Antibody Fv designs against a Bacteroidota NIPSNAP protein

The starting design was an antibody Fv lying across a mostly helical face of a NIPSNAP protein from Bacteroidota. The structures and outcomes described here came from a prediction model, and none was measured in the laboratory.

Target sequence, possibly a single domain: MKNIKKGIIEIRTYHLKENSGKLFHKIINEKSIPMHKRWNICVLAYGNSITDQDSYFLVRHYQNIEEKKISQDSFYGSDEWKLGPRESIISFIENSIDIVIPFNKEIKTILINLNIK

Starting design: VH: DVQLQESGPSLVKPSQTLSLTCSVTGDSMRSDFNSWIRKFPGNRLEYMGFVLKDGGTFYNPSLKSRISITRDTSKNQYYLDLNSVTTEDTATYYCANNEPEYWGQGTLVTVSA VL: DIVLTQSPATLSVTPGNSVSLSCRASQSVSFDLHWYQQKSHESPRLLIKYLIFLLSGIPSRFSGSGSGTDFTLSINSVETEDFGMYFCQQAETLHRTFGGGTKLEIK

Numbering runs sequentially along each chain. H: and L: mark the binder's heavy and light chains, and target residues have no prefix. The heavy chain sat along the stretch from D79 to S91, with H:F50 on L83 and H:F33 on E87. The light chain covered S88 and F92 and reached across to the region from K17 to K31.

The first design carried L:Y50→L + L:L94→G. The CDR-L2 tyrosine had rested on S88 and F92 and hydrogen-bonded to the S88 backbone, while the CDR-L3 leucine lay against L83. The predicted verdict was strongly destabilizing for binding. The model could not place the binder reliably. Leucine lacks the ring and hydroxyl, and glycine has no side chain, so two separate footholds were probably weakened together.

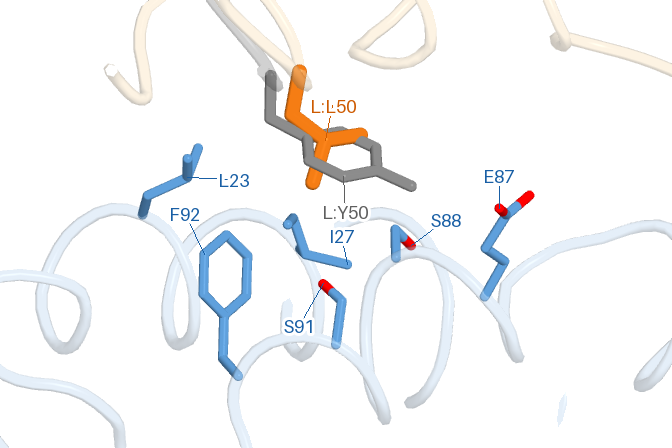
L:Y50→L near target S88 and F92, with the old side chain gray, the new one orange and target residues blue. Only one of the repeated predictions is pictured each time, with dashes for its possible hydrogen bonds; the text follows the consensus of the predictions, so the two can differ.

Again from the start came H:G56→T + L:F53→L. The CDR-H2 glycine had no lasting contact, and the CDR-L2 phenylalanine lay on K17, S20 and F92. The call was that predicted binding went up, making this the best design so far, and both mutations were kept. L:L53 touched K17, S91 and F92, while H:T56 grazed D79. H:F33 gained L83 and L:F31 gained L23, so the smaller leucine may have let the Fv settle closer, though the threonine could share the credit.

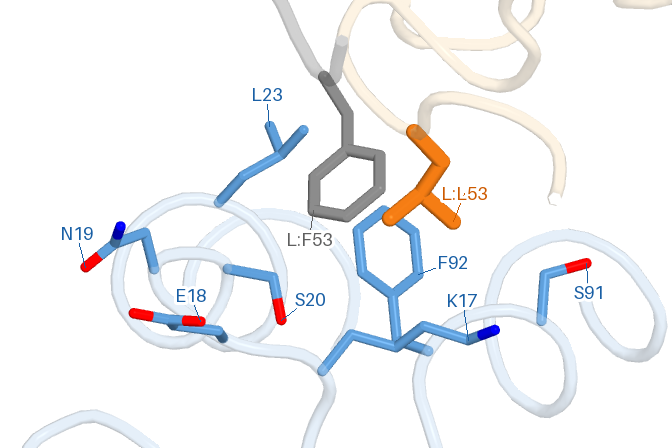
L:F53→L among target K17, S20, S91 and F92.

H:L52→D + H:T56→R changed CDR-H2 residues that lightly touched K82 and L83, and D79, respectively. Carrying them, the binder was expected to attach far less firmly. The arginine formed a salt bridge with D79, but H:R30 lost its hold on E87, I90 and S91. A carboxylate beside the nonpolar L83 may have been costly, or the long arginine may have displaced the heavy chain.

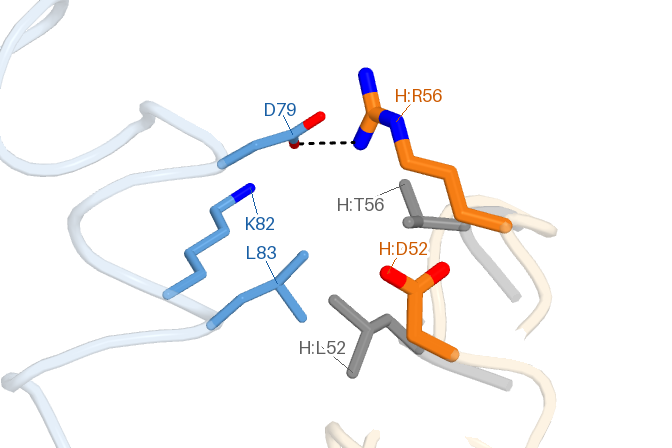
H:T56→R + H:L52→D beside target D79, K82 and L83.

In H:F50→M + L:I52→V, the phenylalanine had covered L83, and the CDR-L2 isoleucine had lain against L23 and F92. Once these were made, the modelled grip was much looser than that of the best design so far. No dependable pose emerged. Both replacements were still hydrophobic, which suggests that shape and reach mattered too.

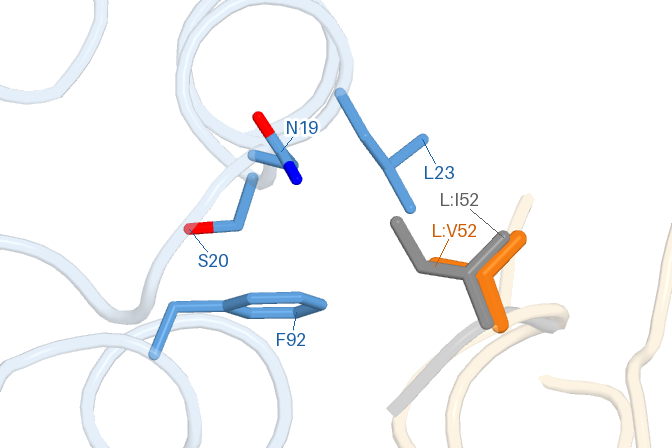
L:I52→V near target L23 and F92.

H:F50→M + L:S30→G paired the same change over L83 with removal of a CDR-L1 serine that brushed K31. The prediction judged it heavily destabilizing. Methionine only skimmed L83, and H:R30 and H:F33 lost contacts with E87. Since both designs containing H:M50 fell sharply, a flat, rigid ring probably suited L83 better, although the mutation was never tried alone.

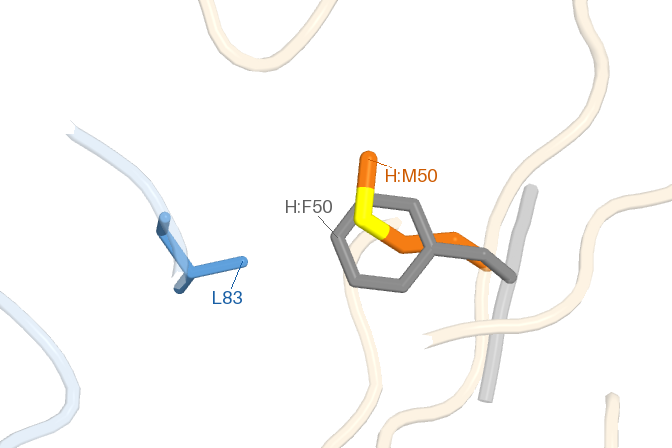
H:F50→M next to target L83.

L:Y50→R + L:L53→E replaced a tyrosine spanning E87, S88, S91 and F92 and a leucine on K17, S91 and F92. Computed binding was far down. The model found no convincing placement. E87 and K17 offered opposite charges nearby, but two charged groups were probably poor cover for the F92 ring.

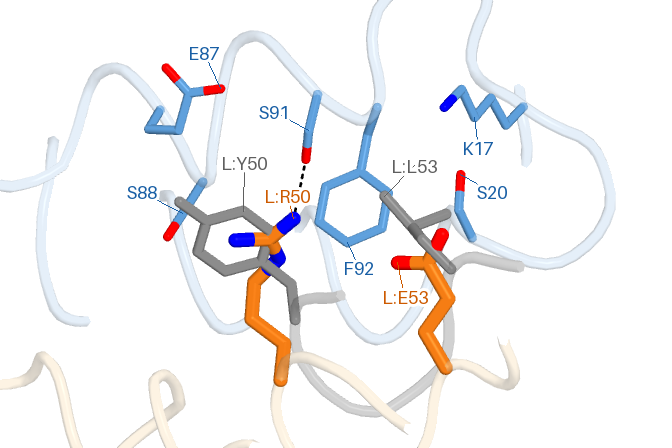
L:Y50→R + L:L53→E around target K17, E87, S88 and F92.

H:D32→E + H:F33→Y altered CDR-H1, where the aspartate grazed R86 and the phenylalanine lay on L83 and E87. With this pair the binder was predicted to attach more firmly, and it became the best design so far with both mutations retained. The longer glutamate reached K82, and the tyrosine kept the ring's contacts while hydrogen-bonding to the K82 backbone. H:L52 also settled on L83, and H:T56 hydrogen-bonded to D79. Both small extensions plausibly added polar contacts without sacrificing packing.

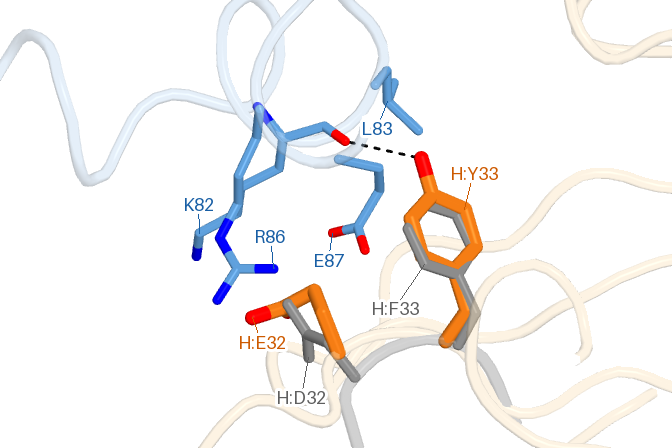
H:F33→Y + H:D32→E beside target K82, L83, R86 and E87.

Next came H:R30→K + H:E101→K. The CDR-H1 arginine had leaned on I90 and made a backbone hydrogen bond with R86, while the CDR-H3 glutamate had no regular target partner. The expected grip was far looser than that of the best design so far. Neither lysine engaged the target, and H:E99 and L:K49 lost contacts with S91. The arginine's reach may have been missed, or the charge reversal may have disturbed CDR-H3.

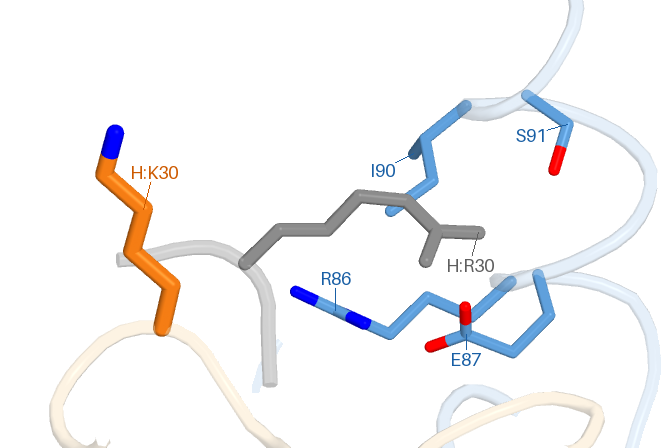
H:R30→K near target R86, I90 and S91.

L:D32→F + L:A91→V replaced a CDR-L1 aspartate salt-bridged to K31 and a CDR-L3 alanine that stood clear of the target. The computed verdict was stabilizing, and both were carried forward in the best design so far. The phenylalanine lay on S88, and neighbouring L:F31 gained F92 while leaving E30. Extra aromatic packing may have outweighed a salt bridge, which often contributes little when exposed to water. The valine made no steady target contact, so any contribution was likely indirect.

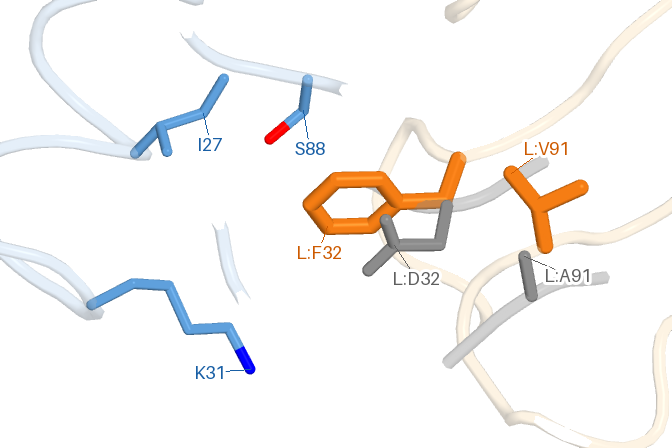
L:D32→F + L:A91→V near target I27, K31 and S88.

For H:R30→K + H:Y33→R, the original arginine by now only brushed R86, while the tyrosine lay on E87 and bonded to the K82 backbone. Predicted binding went down. H:R33 and L:R96 formed salt bridges with E87, but H:K30 found no partner, H:E32 left K82 and H:L52 left L83. The new ion pairs apparently did not repay the lost fit.

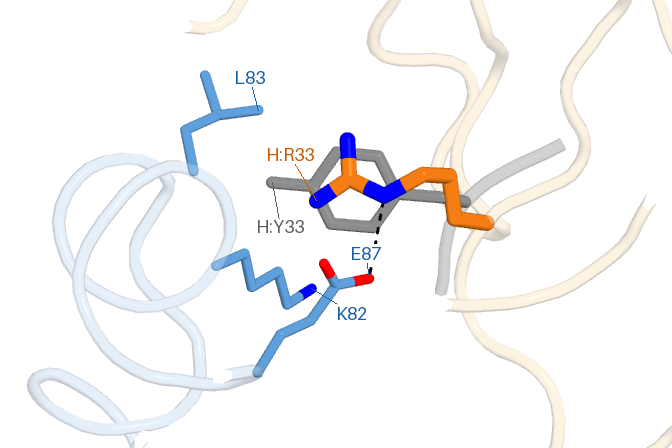
H:Y33→R beside target K82, L83 and E87.

H:N34→S + L:F32→D changed an asparagine outside the contact surface and the phenylalanine on S88. The resulting binder was modelled as attaching less firmly. The K31 salt bridge returned, and L:F31 lost F92. This mirrored the earlier gain with L:V91 still present, pointing to the L:F32 ring as the useful feature, though the serine's effect could not be separated.

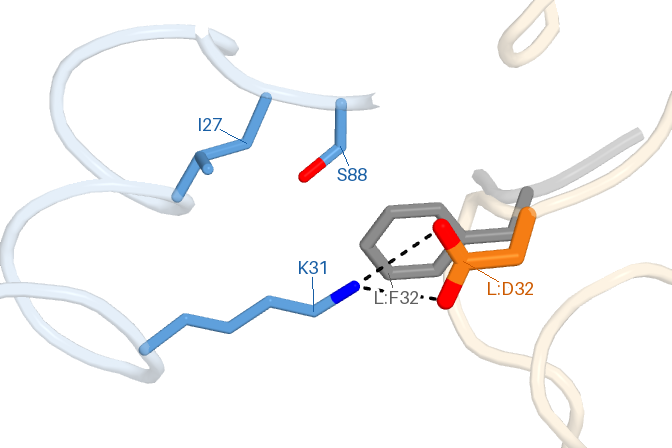
L:F32→D near target I27, K31 and S88.

H:R30→A + H:Y33→F removed the arginine grazing R86 and the hydroxyl of the tyrosine that bonded to the K82 backbone. The predicted grip was looser than that of the best design so far. The ring stayed on E87, but the hydrogen bond disappeared and H:T56 no longer rested on D79. This fitted a role for the hydroxyl, although every design replacing H:R30 also lost ground.

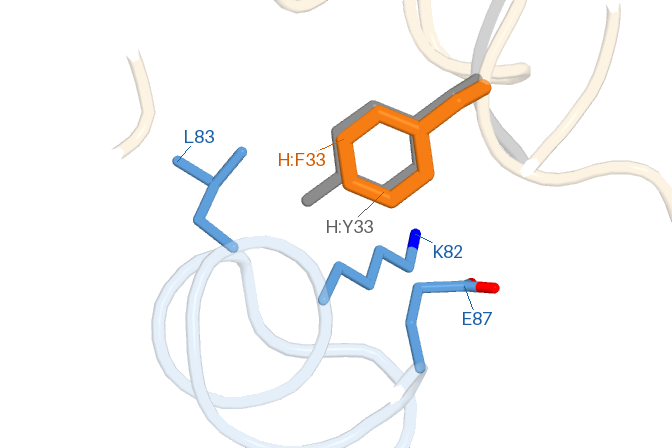
H:Y33→F beside target K82, L83 and E87.

L:L53→Y + L:E92→P replaced the leucine on K17, S91 and F92 and a CDR-L3 glutamate at the edge of K31. The model's verdict was destabilizing. The binder shifted, with the tyrosine lying on S20, L23 and F92 and bonding to the E18 backbone, while the proline still only grazed K31. H:E32 moved from K82 to R86, and H:L52 left L83. The bulkier ring may have forced the move, though proline could also have reshaped its loop.

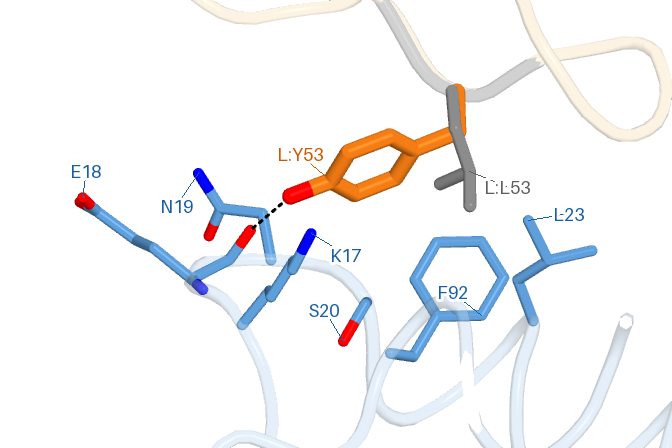
L:L53→Y near target E18, S20, L23 and F92, with the old binder laid onto the new pose.

L:F31→D + L:Y50→D exchanged a ring covering L23, K26, I27 and F92 and the tyrosine running from E87 to F92. Expected binding dropped steeply. No trustworthy pose remained. Short carboxylates probably left the nonpolar patch uncovered, and L:D50 may also have been repelled by E87.

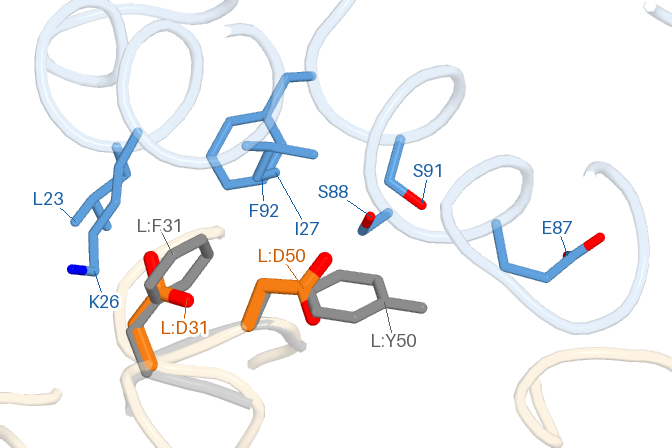
L:Y50→D + L:F31→D near target L23, I27, S88 and F92, with the variant laid onto the earlier design's pose.

L:F32→L + L:K49→D changed the ring on S88 and a framework lysine that rested on S91 and hydrogen-bonded to it. Carrying these, the binder was predicted to attach much less firmly. The leucine left S88 and merely brushed K31. L:D49 and H:E99 both paired with K17, while H:E32 lost K82 and H:L52 lost L83. The new attraction may have drawn the Fv away from a better seat.

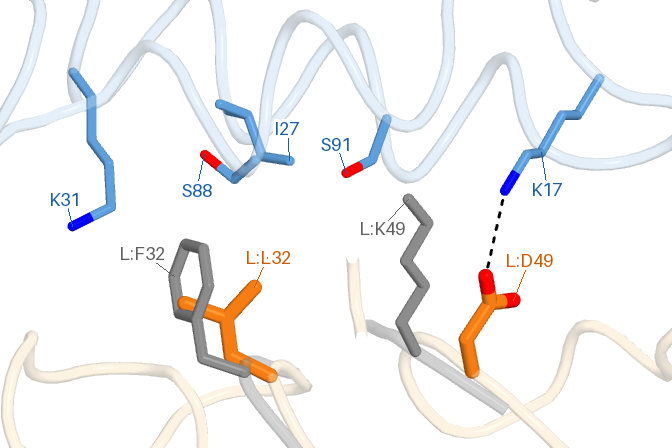
L:F32→L + L:K49→D near target K17, K31, S88 and S91.

L:F31→T + L:E92→D shortened the residue covering L23, K26, I27 and F92 and the glutamate grazing K31. The computed grip was much looser than that of the best design so far. Threonine kept L23 and K26 but missed I27 and F92, and although the aspartate bridged to K31, H:E32 lost its bridge to K82. A small polar side chain probably could not span the patch as the ring had.

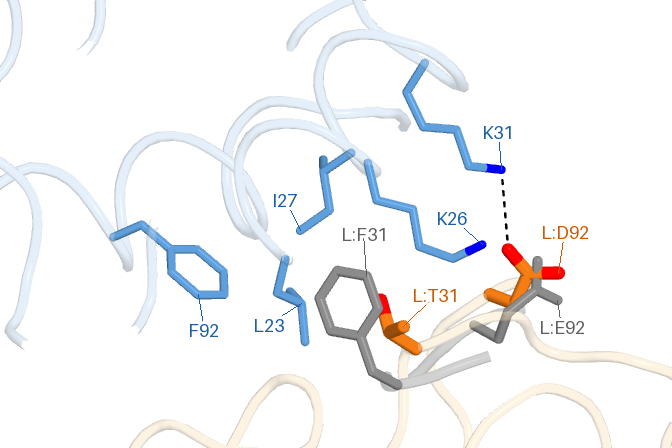
L:F31→T + L:E92→D near target L23, K26, I27, K31 and F92.

The best design overall combined H:D32→E + H:F33→Y + H:G56→T + L:D32→F + L:F53→L + L:A91→V. It was predicted to bind far better than the start, with a confidently modelled interface.

Final design: VH: DVQLQESGPSLVKPSQTLSLTCSVTGDSMRSEYNSWIRKFPGNRLEYMGFVLKDGTTFYNPSLKSRISITRDTSKNQYYLDLNSVTTEDTATYYCANNEPEYWGQGTLVTVSA VL: DIVLTQSPATLSVTPGNSVSLSCRASQSVSFFLHWYQQKSHESPRLLIKYLILLLSGIPSRFSGSGSGTDFTLSINSVETEDFGMYFCQQVETLHRTFGGGTKLEIK

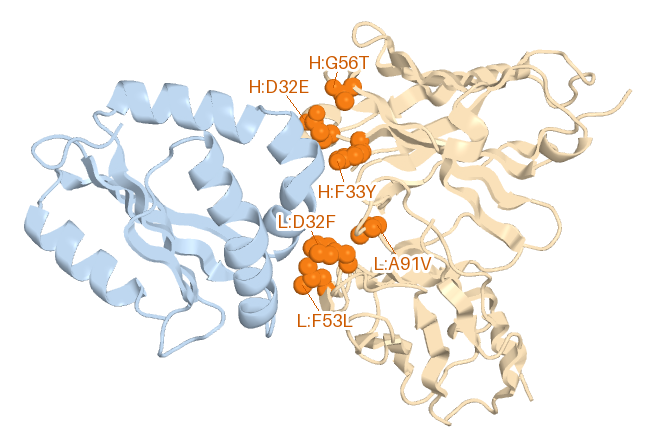
The whole final complex, with the target pale blue, the binder pale orange and side chains that differ from the start as orange spheres.

Mutations always came in pairs, so the preferences at single positions remain inferences. The predictions favored broad hydrophobic cover over target L23, I27 and F92 and neighbouring S88, supplied by aromatic L:F31, L:F32 and L:Y50 and aliphatic L:I52 and L:L53. They favored a second nonpolar cluster on L83, made of H:F50, H:L52 and L:L94. Around these, the preferred polar contacts were the H:Y33 hydrogen bond to the K82 backbone, the H:E32 salt bridge to K82, H:T56 on D79, and L:K49 and H:E99 on S91. H:R30 seemed worth keeping despite its faint final contact.

The predictions disfavored shrinking or charging the residues over either hydrophobic patch, and a bulky ring in place of L:L53. They also gave little reason to trade packing for ion pairs, since designs that gained salt bridges to K17, K31, D79 or E87 while giving up packing all fared worse.